# Side-chain swaps in a minibinder against ClpS

The target is the ATP-dependent Clp protease adapter protein ClpS from Rhizobium.

Target sequence: MSDNDVALTPKVKAKPKLDRPKLYKVILVNDDFTPREFVTAVLKVVFRMSEEAGYRVMMTAHKLGTAVVVVCAKDIAETKAKEAIDFGKEAGFPLMFTTEPEE

Starting minibinder, 80 residues: DRAWEEMLDRTYKRLARGMVRFKRKEGKSPDDYFDEMREEFKRFVRVYSILVYGETLTDEEVDRYVDKYMREHRDIIYSQ

In silico complex, binder last:
Amino acid sequence: MSDNDVALTPKVKAKPKLDRPKLYKVILVNDDFTPREFVTAVLKVVFRMSEEAGYRVMMTAHKLGTAVVVVCAKDIAETKAKEAIDFGKEAGFPLMFTTEPEE
Amino acid sequence: DRAWEEMLDRTYKRLARGMVRFKRKEGKSPDDYFDEMREEFKRFVRVYSILVYGETLTDEEVDRYVDKYMREHRDIIYSQ
């Protein structure tokens, strides 16, 4: 039973290589309406950042338009991005996180 | 604490300005949209207390806090 070894058979791209899972970036997108302190608080709670790391990520998005928050498995990236977006939505802000393959 | 109060004040003023500007164009007064402001401010207080204090307030706690806050800051709505 070595079904995981069939990753060397790139038939469906599900497991093209058994030993390297596909990772996804969670990306914070800057907006002009969500307060900086709110963004930092979301980064701390949802992504478990320190105050300093959250501030740096928030400021990167402010200065450059976007910032990479974390790189992780697809399901985790999508779940955390949605959780973070929902905090903003419930507070009345257009806070946005996207996910994309790291590739 | 001071950071908490400052965020509440900024948020309340933002909501008040948005509602007052929109409703004045329709000929409405602040009293006509007070309930809409209250509901939006309640959602913000609930979310922000989780983010800052890790606290999930009960509906009663949020209602009490927000109703007190809005009574004490009612003049801000009329000054917009």

All structures and binding outcomes here are computed predictions, and none has been measured.

## Design 1: Asp35Pro/Ile50Arg

Both swaps fall in binder helix 2, where Asp35 has no steady target contact and Ile50 rests against target Phe87. When they are introduced, the predicted complex is weaker, so the starting design stays.

The variant cannot be placed reliably on the target. Proline may disturb the helix, and a charged arginine may suit Phe87 less than isoleucine does, but the two effects cannot be separated.

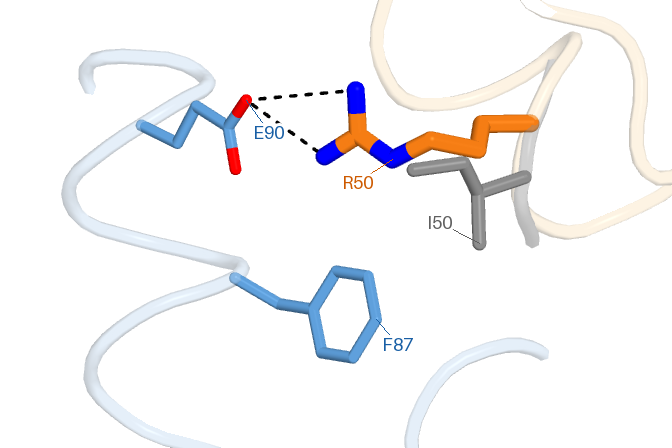
Binder swap Ile50Arg near target Phe87 and Glu90, with the old side chain gray, the new one orange and target residues blue. Only one of the repeated predictions is pictured each time, with dashes for its possible hydrogen bonds; a bond that most other predictions lack is treated as absent in the text.

## Design 2: Leu51Phe

Leu51, in binder helix 2, sits in a hydrophobic patch formed by target Phe38, Ala41, Val42, Val45 and Phe87. Taken alone, the Leu51Phe variant is predicted to bind less tightly than the starting design, and it is dropped.

No dependable binding mode emerges. Phenylalanine is also hydrophobic, so the likely problem is shape: a larger, rigid ring may not settle where leucine fits.

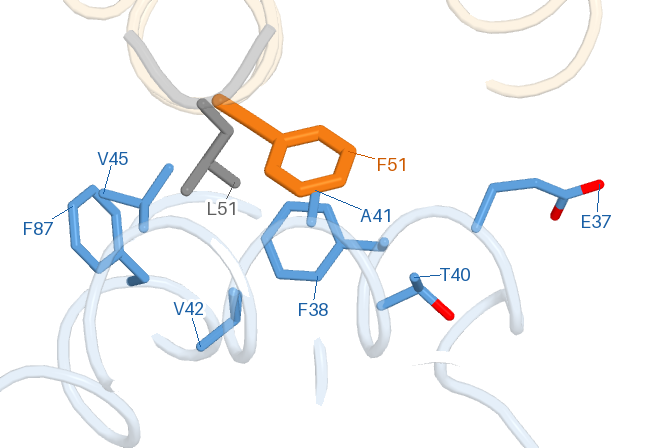
Binder swap Leu51Phe, laid onto the earlier design's pose, among target Phe38, Ala41, Val42, Val45 and Phe87.

## Design 3: Glu40His

Glu40, in binder helix 2, makes no consistent contact with the target. Introducing Glu40His raises the predicted affinity, and this becomes the best design so far.

His40 only grazes target Ala91, Gly92 and Phe93. Elsewhere, binder Arg43 gains a hydrogen bond to the backbone of target Lys89, while binder Met7 and Arg14 lose their packing against target Pro35 and Phe93, respectively. Removing a negative charge one helical turn from Arg43 may free that arginine to reach the target.

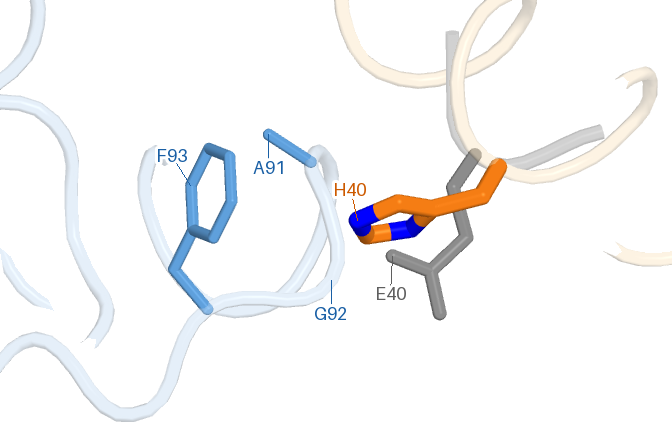
Binder swap Glu40His beside target Ala91, Gly92 and Phe93, with the old binder laid onto the new pose.

## Design 4: Leu51Val

Binder Leu51 still lies against target Phe38, Ala41, Val42, Val45 and Phe87. When Leu51Val is introduced, the modelled complex is much weaker than with the best design so far, and leucine stays.

The variant's position is too uncertain to assign contacts. Valine is shorter and less favorable in a helix, and it probably leaves the patch underfilled. Together with Leu51Phe, this suggests that hydrophobicity alone is not enough here.

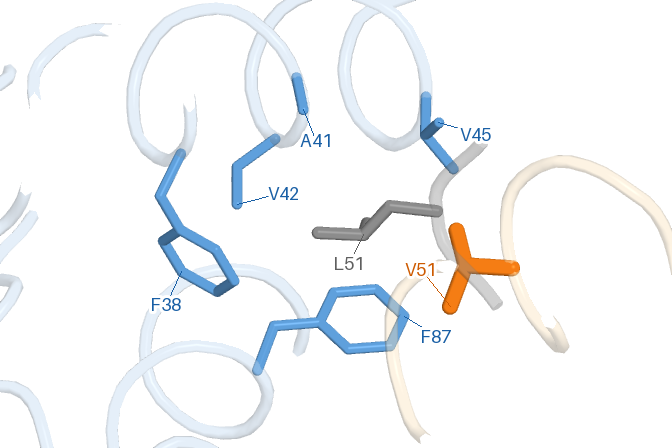
Binder swap Leu51Val with target Phe38, Ala41, Val42, Val45 and Phe87.

## Design 5: Arg43Leu

From binder helix 2, Arg43 hydrogen-bonds to the backbone of target Lys89 and Glu90. On its own, Arg43Leu is expected to make binding far looser than in the best design so far, and it is not kept.

The prediction settles on no clear arrangement. Backbone carbonyls near the end of a helix are good partners for arginine, and a leucine side chain has no hydrogen bond to offer them, which plausibly explains the loss.

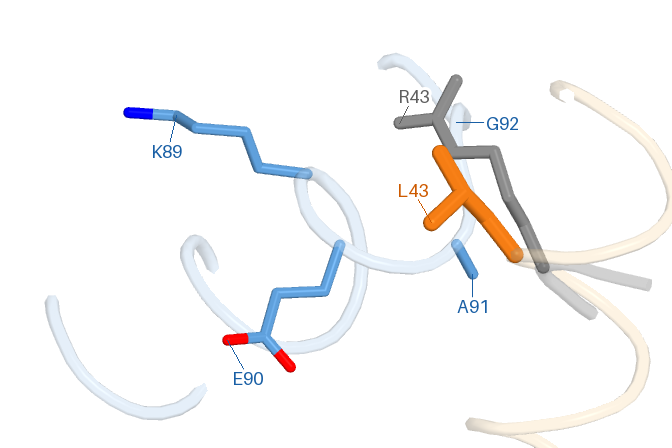
Binder swap Arg43Leu facing target Lys89, Glu90, Ala91 and Gly92.

## Design 6: Ser49Tyr

Ser49 lies in binder helix 2 without a lasting target contact. Introducing Ser49Tyr raises the computed affinity, and the swap joins Glu40His in the best design so far.

Tyr49 has no steady contact either, although Thr11 in binder helix 1 now meets target Pro35. The effect may be indirect, as contacts at position 49 do not explain it.

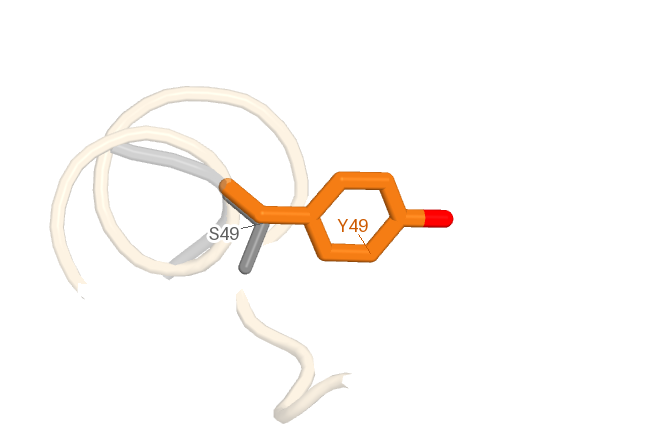
Binder swap Ser49Tyr, with no target residue close enough to be drawn.

## Design 7: Arg43Trp

Binder Arg43 now leans on target Ala91 as well as bonding to the backbone of Lys89 and Glu90. With Arg43Trp, the predicted complex is far weaker, so arginine is retained.

There is no trustworthy pose to inspect. Tryptophan offers bulk and a ring NH, but it probably cannot replace the charged, hydrogen-bonding tip that arginine carries on a flexible chain.

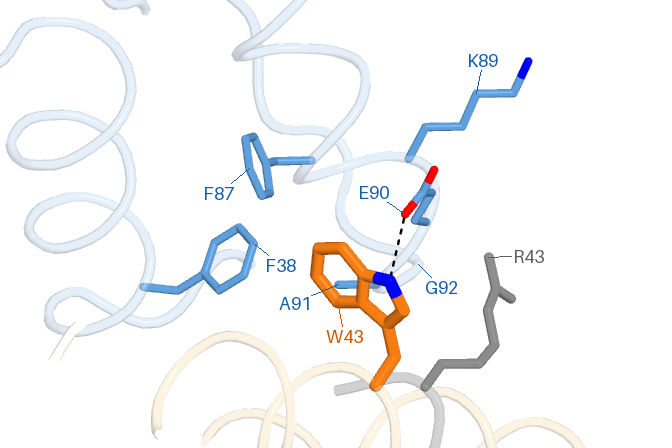
Binder swap Arg43Trp near target Phe87, Lys89, Glu90 and Ala91.

## Design 8: Phe44Met

Phe44, in binder helix 2, presses against target Phe38 and Phe93. Taken alone, the Phe44Met variant is predicted to bind much less tightly than the best design so far, and it is set aside.

Its contacts cannot be read with confidence. Methionine keeps the position nonpolar, which suggests that the flat phenyl ring itself matters for fitting against the target's aromatic side chains.

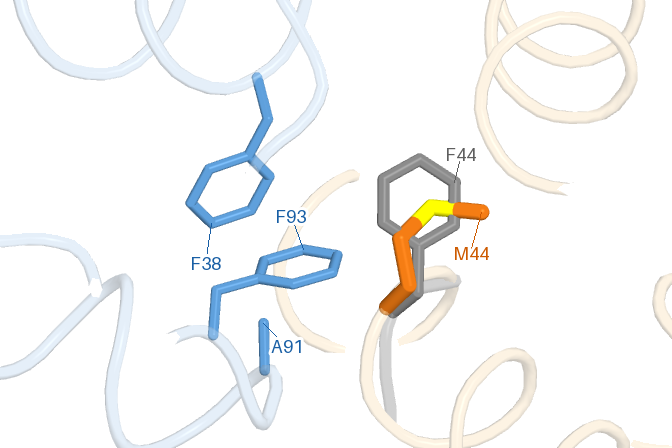
Binder swap Phe44Met with target Phe38, Ala91 and Phe93.

## Design 9: Tyr48Thr

Tyr48, one turn farther along binder helix 2, touches target Phe38 and Ala41. Introducing Tyr48Thr sharply lowers the predicted affinity, and the swap is discarded.

Thr48 still meets target Phe38 but no longer reaches Ala41, and binder Arg43 loses its hydrogen bonds to the backbone of target Lys89 and Glu90. A short, beta-branched side chain may let the helix sit differently, with consequences beyond the swapped position.

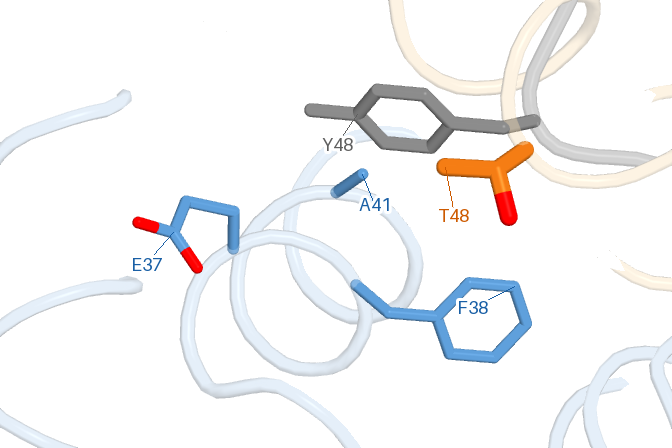
Binder swap Tyr48Thr beside target Glu37, Phe38 and Ala41.

## Design 10: Thr11Met

Thr11, in binder helix 1, rests on target Pro35. When Thr11Met is introduced, the modelled complex is about as tight as before, and the best design so far keeps threonine.

Met11 holds the contact with target Pro35 and extends to Glu37. The added contact brings no clear benefit, perhaps because a nonpolar chain gains little from lying beside a charged residue.

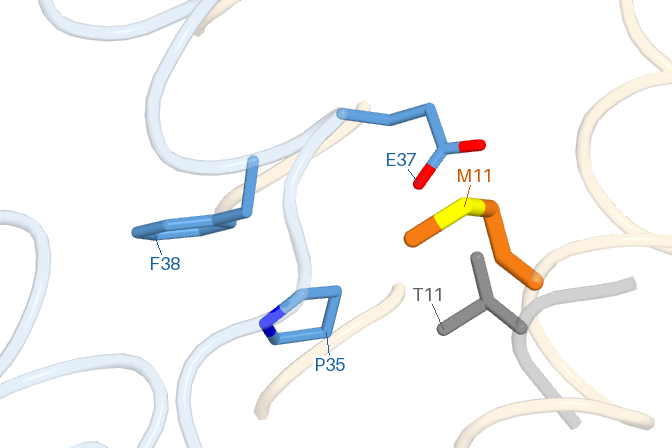
Binder swap Thr11Met near target Pro35, Glu37 and Phe38.

## Design 11: Arg10Pro/Leu51His

Arg10, in binder helix 1, forms a salt bridge with target Glu37, while binder Leu51 fills the hydrophobic patch around target Val42 and Phe87. The double variant is expected to bind far less tightly than the best design so far, and neither swap is kept.

No reliable placement is found. Proline cannot form the salt bridge and may kink the helix, while histidine brings a polar ring to a nonpolar surface. Either or both could account for the drop.

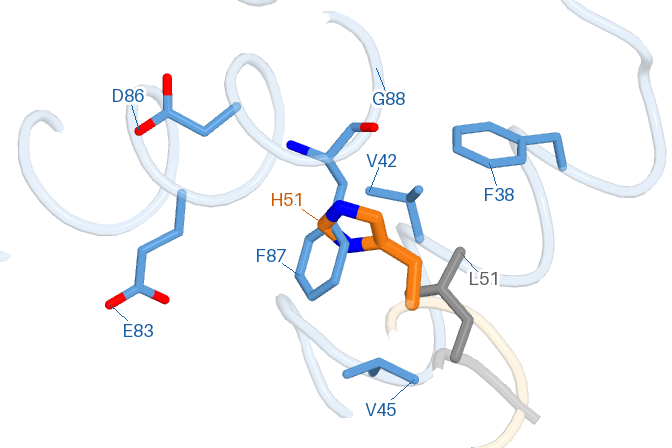
Binder swap Leu51His, laid onto the earlier design's pose, among target Phe38, Val42, Val45 and Phe87.

## Design 12: Arg43Asp/Phe44Trp

Binder Arg43 bonds to the backbone of target Lys89 and Glu90 and touches Ala91, and its neighbor Phe44 meets target Phe38 and Phe93. Introducing both swaps greatly lowers the computed affinity, so the best design so far is unchanged.

The binding geometry is left unresolved. Aspartate is short and negative, probably a poor partner for backbone carbonyls and target Glu90, and tryptophan may crowd the aromatic site. The share due to each is unknown.

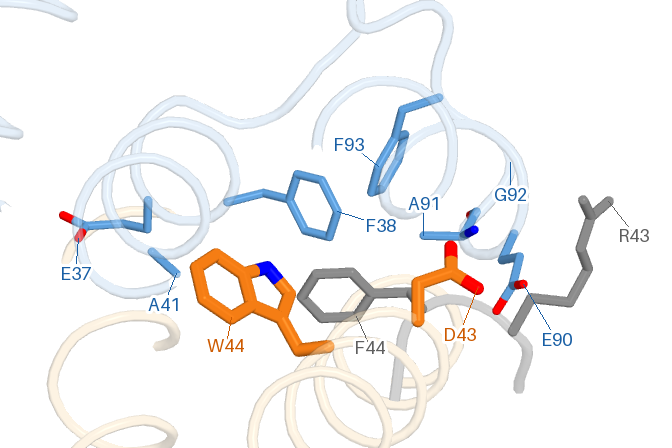
Binder swaps Arg43Asp/Phe44Trp with target Phe38, Glu90, Ala91 and Phe93.

## Design 13: Phe44Glu/Tyr48Leu

Binder Phe44 and Tyr48 both contact target Phe38, with the first also reaching target Phe93 and the second Ala41. When both are swapped, the predicted complex is much weaker, and the pair is dropped.

The variant adopts no convincing pose. Burying a glutamate against aromatic rings is likely to be costly, though leucine at position 48 cannot be judged separately.

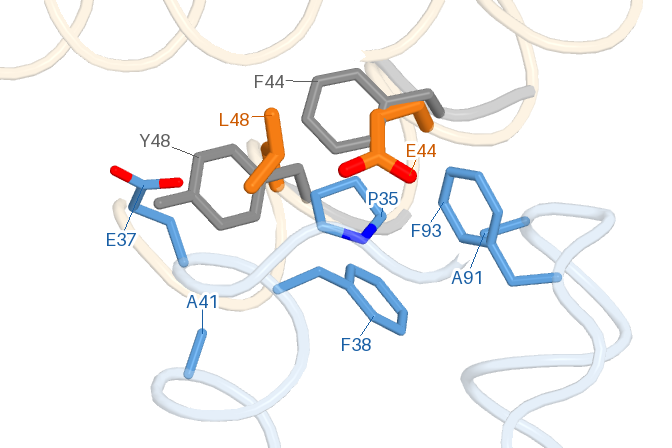
Binder swaps Phe44Glu/Tyr48Leu facing target Phe38, Ala41 and Phe93.

## Design 14: Phe22Arg/Tyr48Met

Phe22, in binder helix 1, has no regular target contact, and binder Tyr48 lies against target Phe38 and Ala41. The double variant is predicted to bind far more tightly than the best design so far, and both swaps are carried forward.

Arg22 reaches target Phe33, and Met48 covers target Glu37 along with Phe38 and Ala41. Binder Phe44 gains a contact with target Pro35, while binder Val47 loses its contact with Phe87. Arginine may form a cation–pi interaction with the Phe33 ring, and flexible methionine may follow the target helix more closely than tyrosine. Neither swap appears alone, so the credit belongs to the pair.

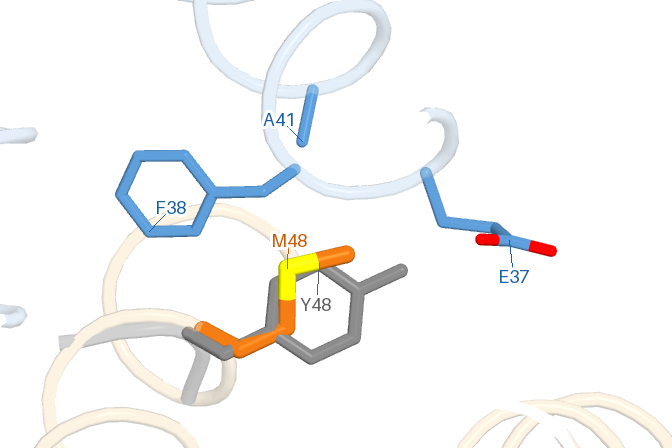
Binder swap Tyr48Met beside target Glu37, Phe38 and Ala41.

## Design 15: Val47Leu/Met48Ile

In binder helix 2, Val47 nestles against target Phe38, Glu90 and Ala91, and Met48 against target Glu37, Phe38 and Ala41. Introducing Val47Leu/Met48Ile steeply lowers the predicted affinity, and both swaps are rejected.

The model is too uncertain to show new contacts. Leucine may overfill the space at position 47, and isoleucine is beta-branched like the threonine tried earlier at 48. Either change in shape could be responsible.

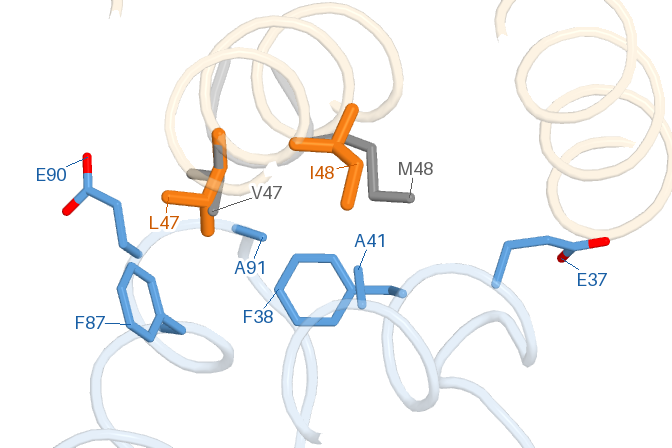
Binder swaps Val47Leu/Met48Ile near target Glu37, Phe38, Ala41, Glu90 and Ala91.

## Design 16: Arg14His/Phe44Trp

Arg14, in binder helix 1, now forms a salt bridge with target Glu37, and binder Phe44 contacts target Pro35, Phe38 and Phe93. When both swaps are introduced, the modelled complex is weaker, and neither is adopted.

His14 makes no steady target contact, Trp44 retains only target Phe93, and binder His40 loses touch with target Gly92. The missing salt bridge and a poorer fit of the larger ring may both contribute.

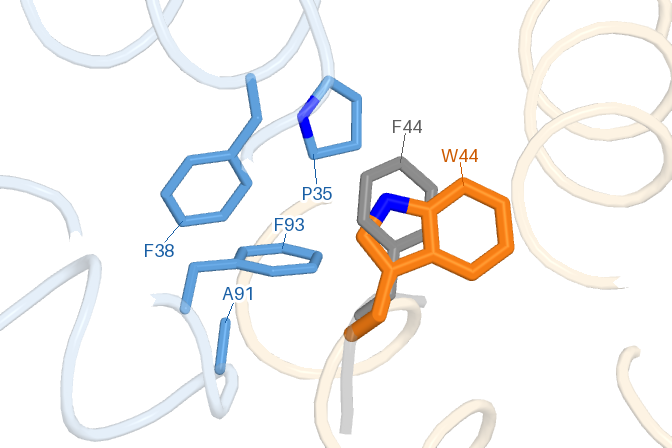
Binder swap Phe44Trp among target Pro35, Phe38, Ala91 and Phe93.

## The final design

The best design overall carries Phe22Arg/Glu40His/Tyr48Met/Ser49Tyr. It is predicted to bind far more tightly than the starting design, and its interface is modelled with confidence.

Final sequence: DRAWEEMLDRTYKRLARGMVRRKRKEGKSPDDYFDEMREHFKRFVRVMYILVYGETLTDEEVDRYVDKYMREHRDIIYSQ

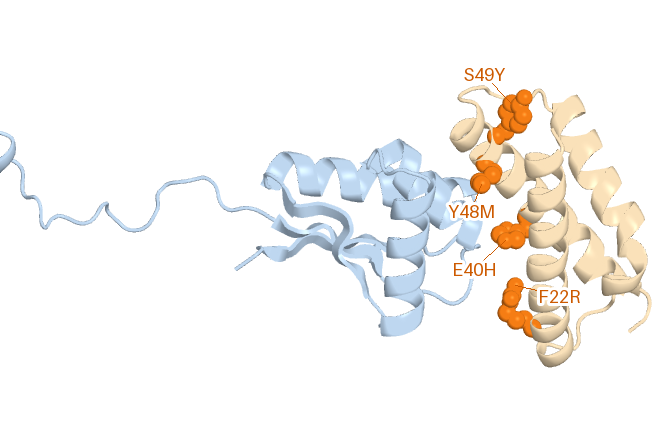
The whole final complex, with the target pale blue, the binder pale orange and the side chains that differ from the start as orange spheres.

## What the predictions favor against ClpS

The predictions favor a closely fitted nonpolar face on binder helix 2, where positions 44, 47, 48 and 51 converge on target Phe38. Phenylalanine is preferred at 44, against target Pro35, Phe38 and Phe93, and leucine at 51, in the patch that includes target Val42, Val45 and Phe87. Position 48 appears to need reach, which tyrosine and methionine both supply. The best design has methionine there and a compact valine at 47, though neither choice is tested in isolation.

Around this core, the predictions favor arginines. The clearest case is binder Arg43, which hydrogen-bonds to the backbone of target Lys89 and Glu90. On binder helix 1, Arg10 and Arg14 pair with target Glu37 and Arg22 lies against target Phe33, although the evidence for these comes only from double swaps. Binder His40 and Tyr49 each improve predicted binding, possibly indirectly.

The predictions argue against replacing binder Arg43, trading the ring at 44 for a flexible chain, shortening 48 to threonine, or making 51 larger or smaller. With less certainty, the double swaps also argue against proline within the helices, tryptophan at 44, and charged or polar side chains on the nonpolar face.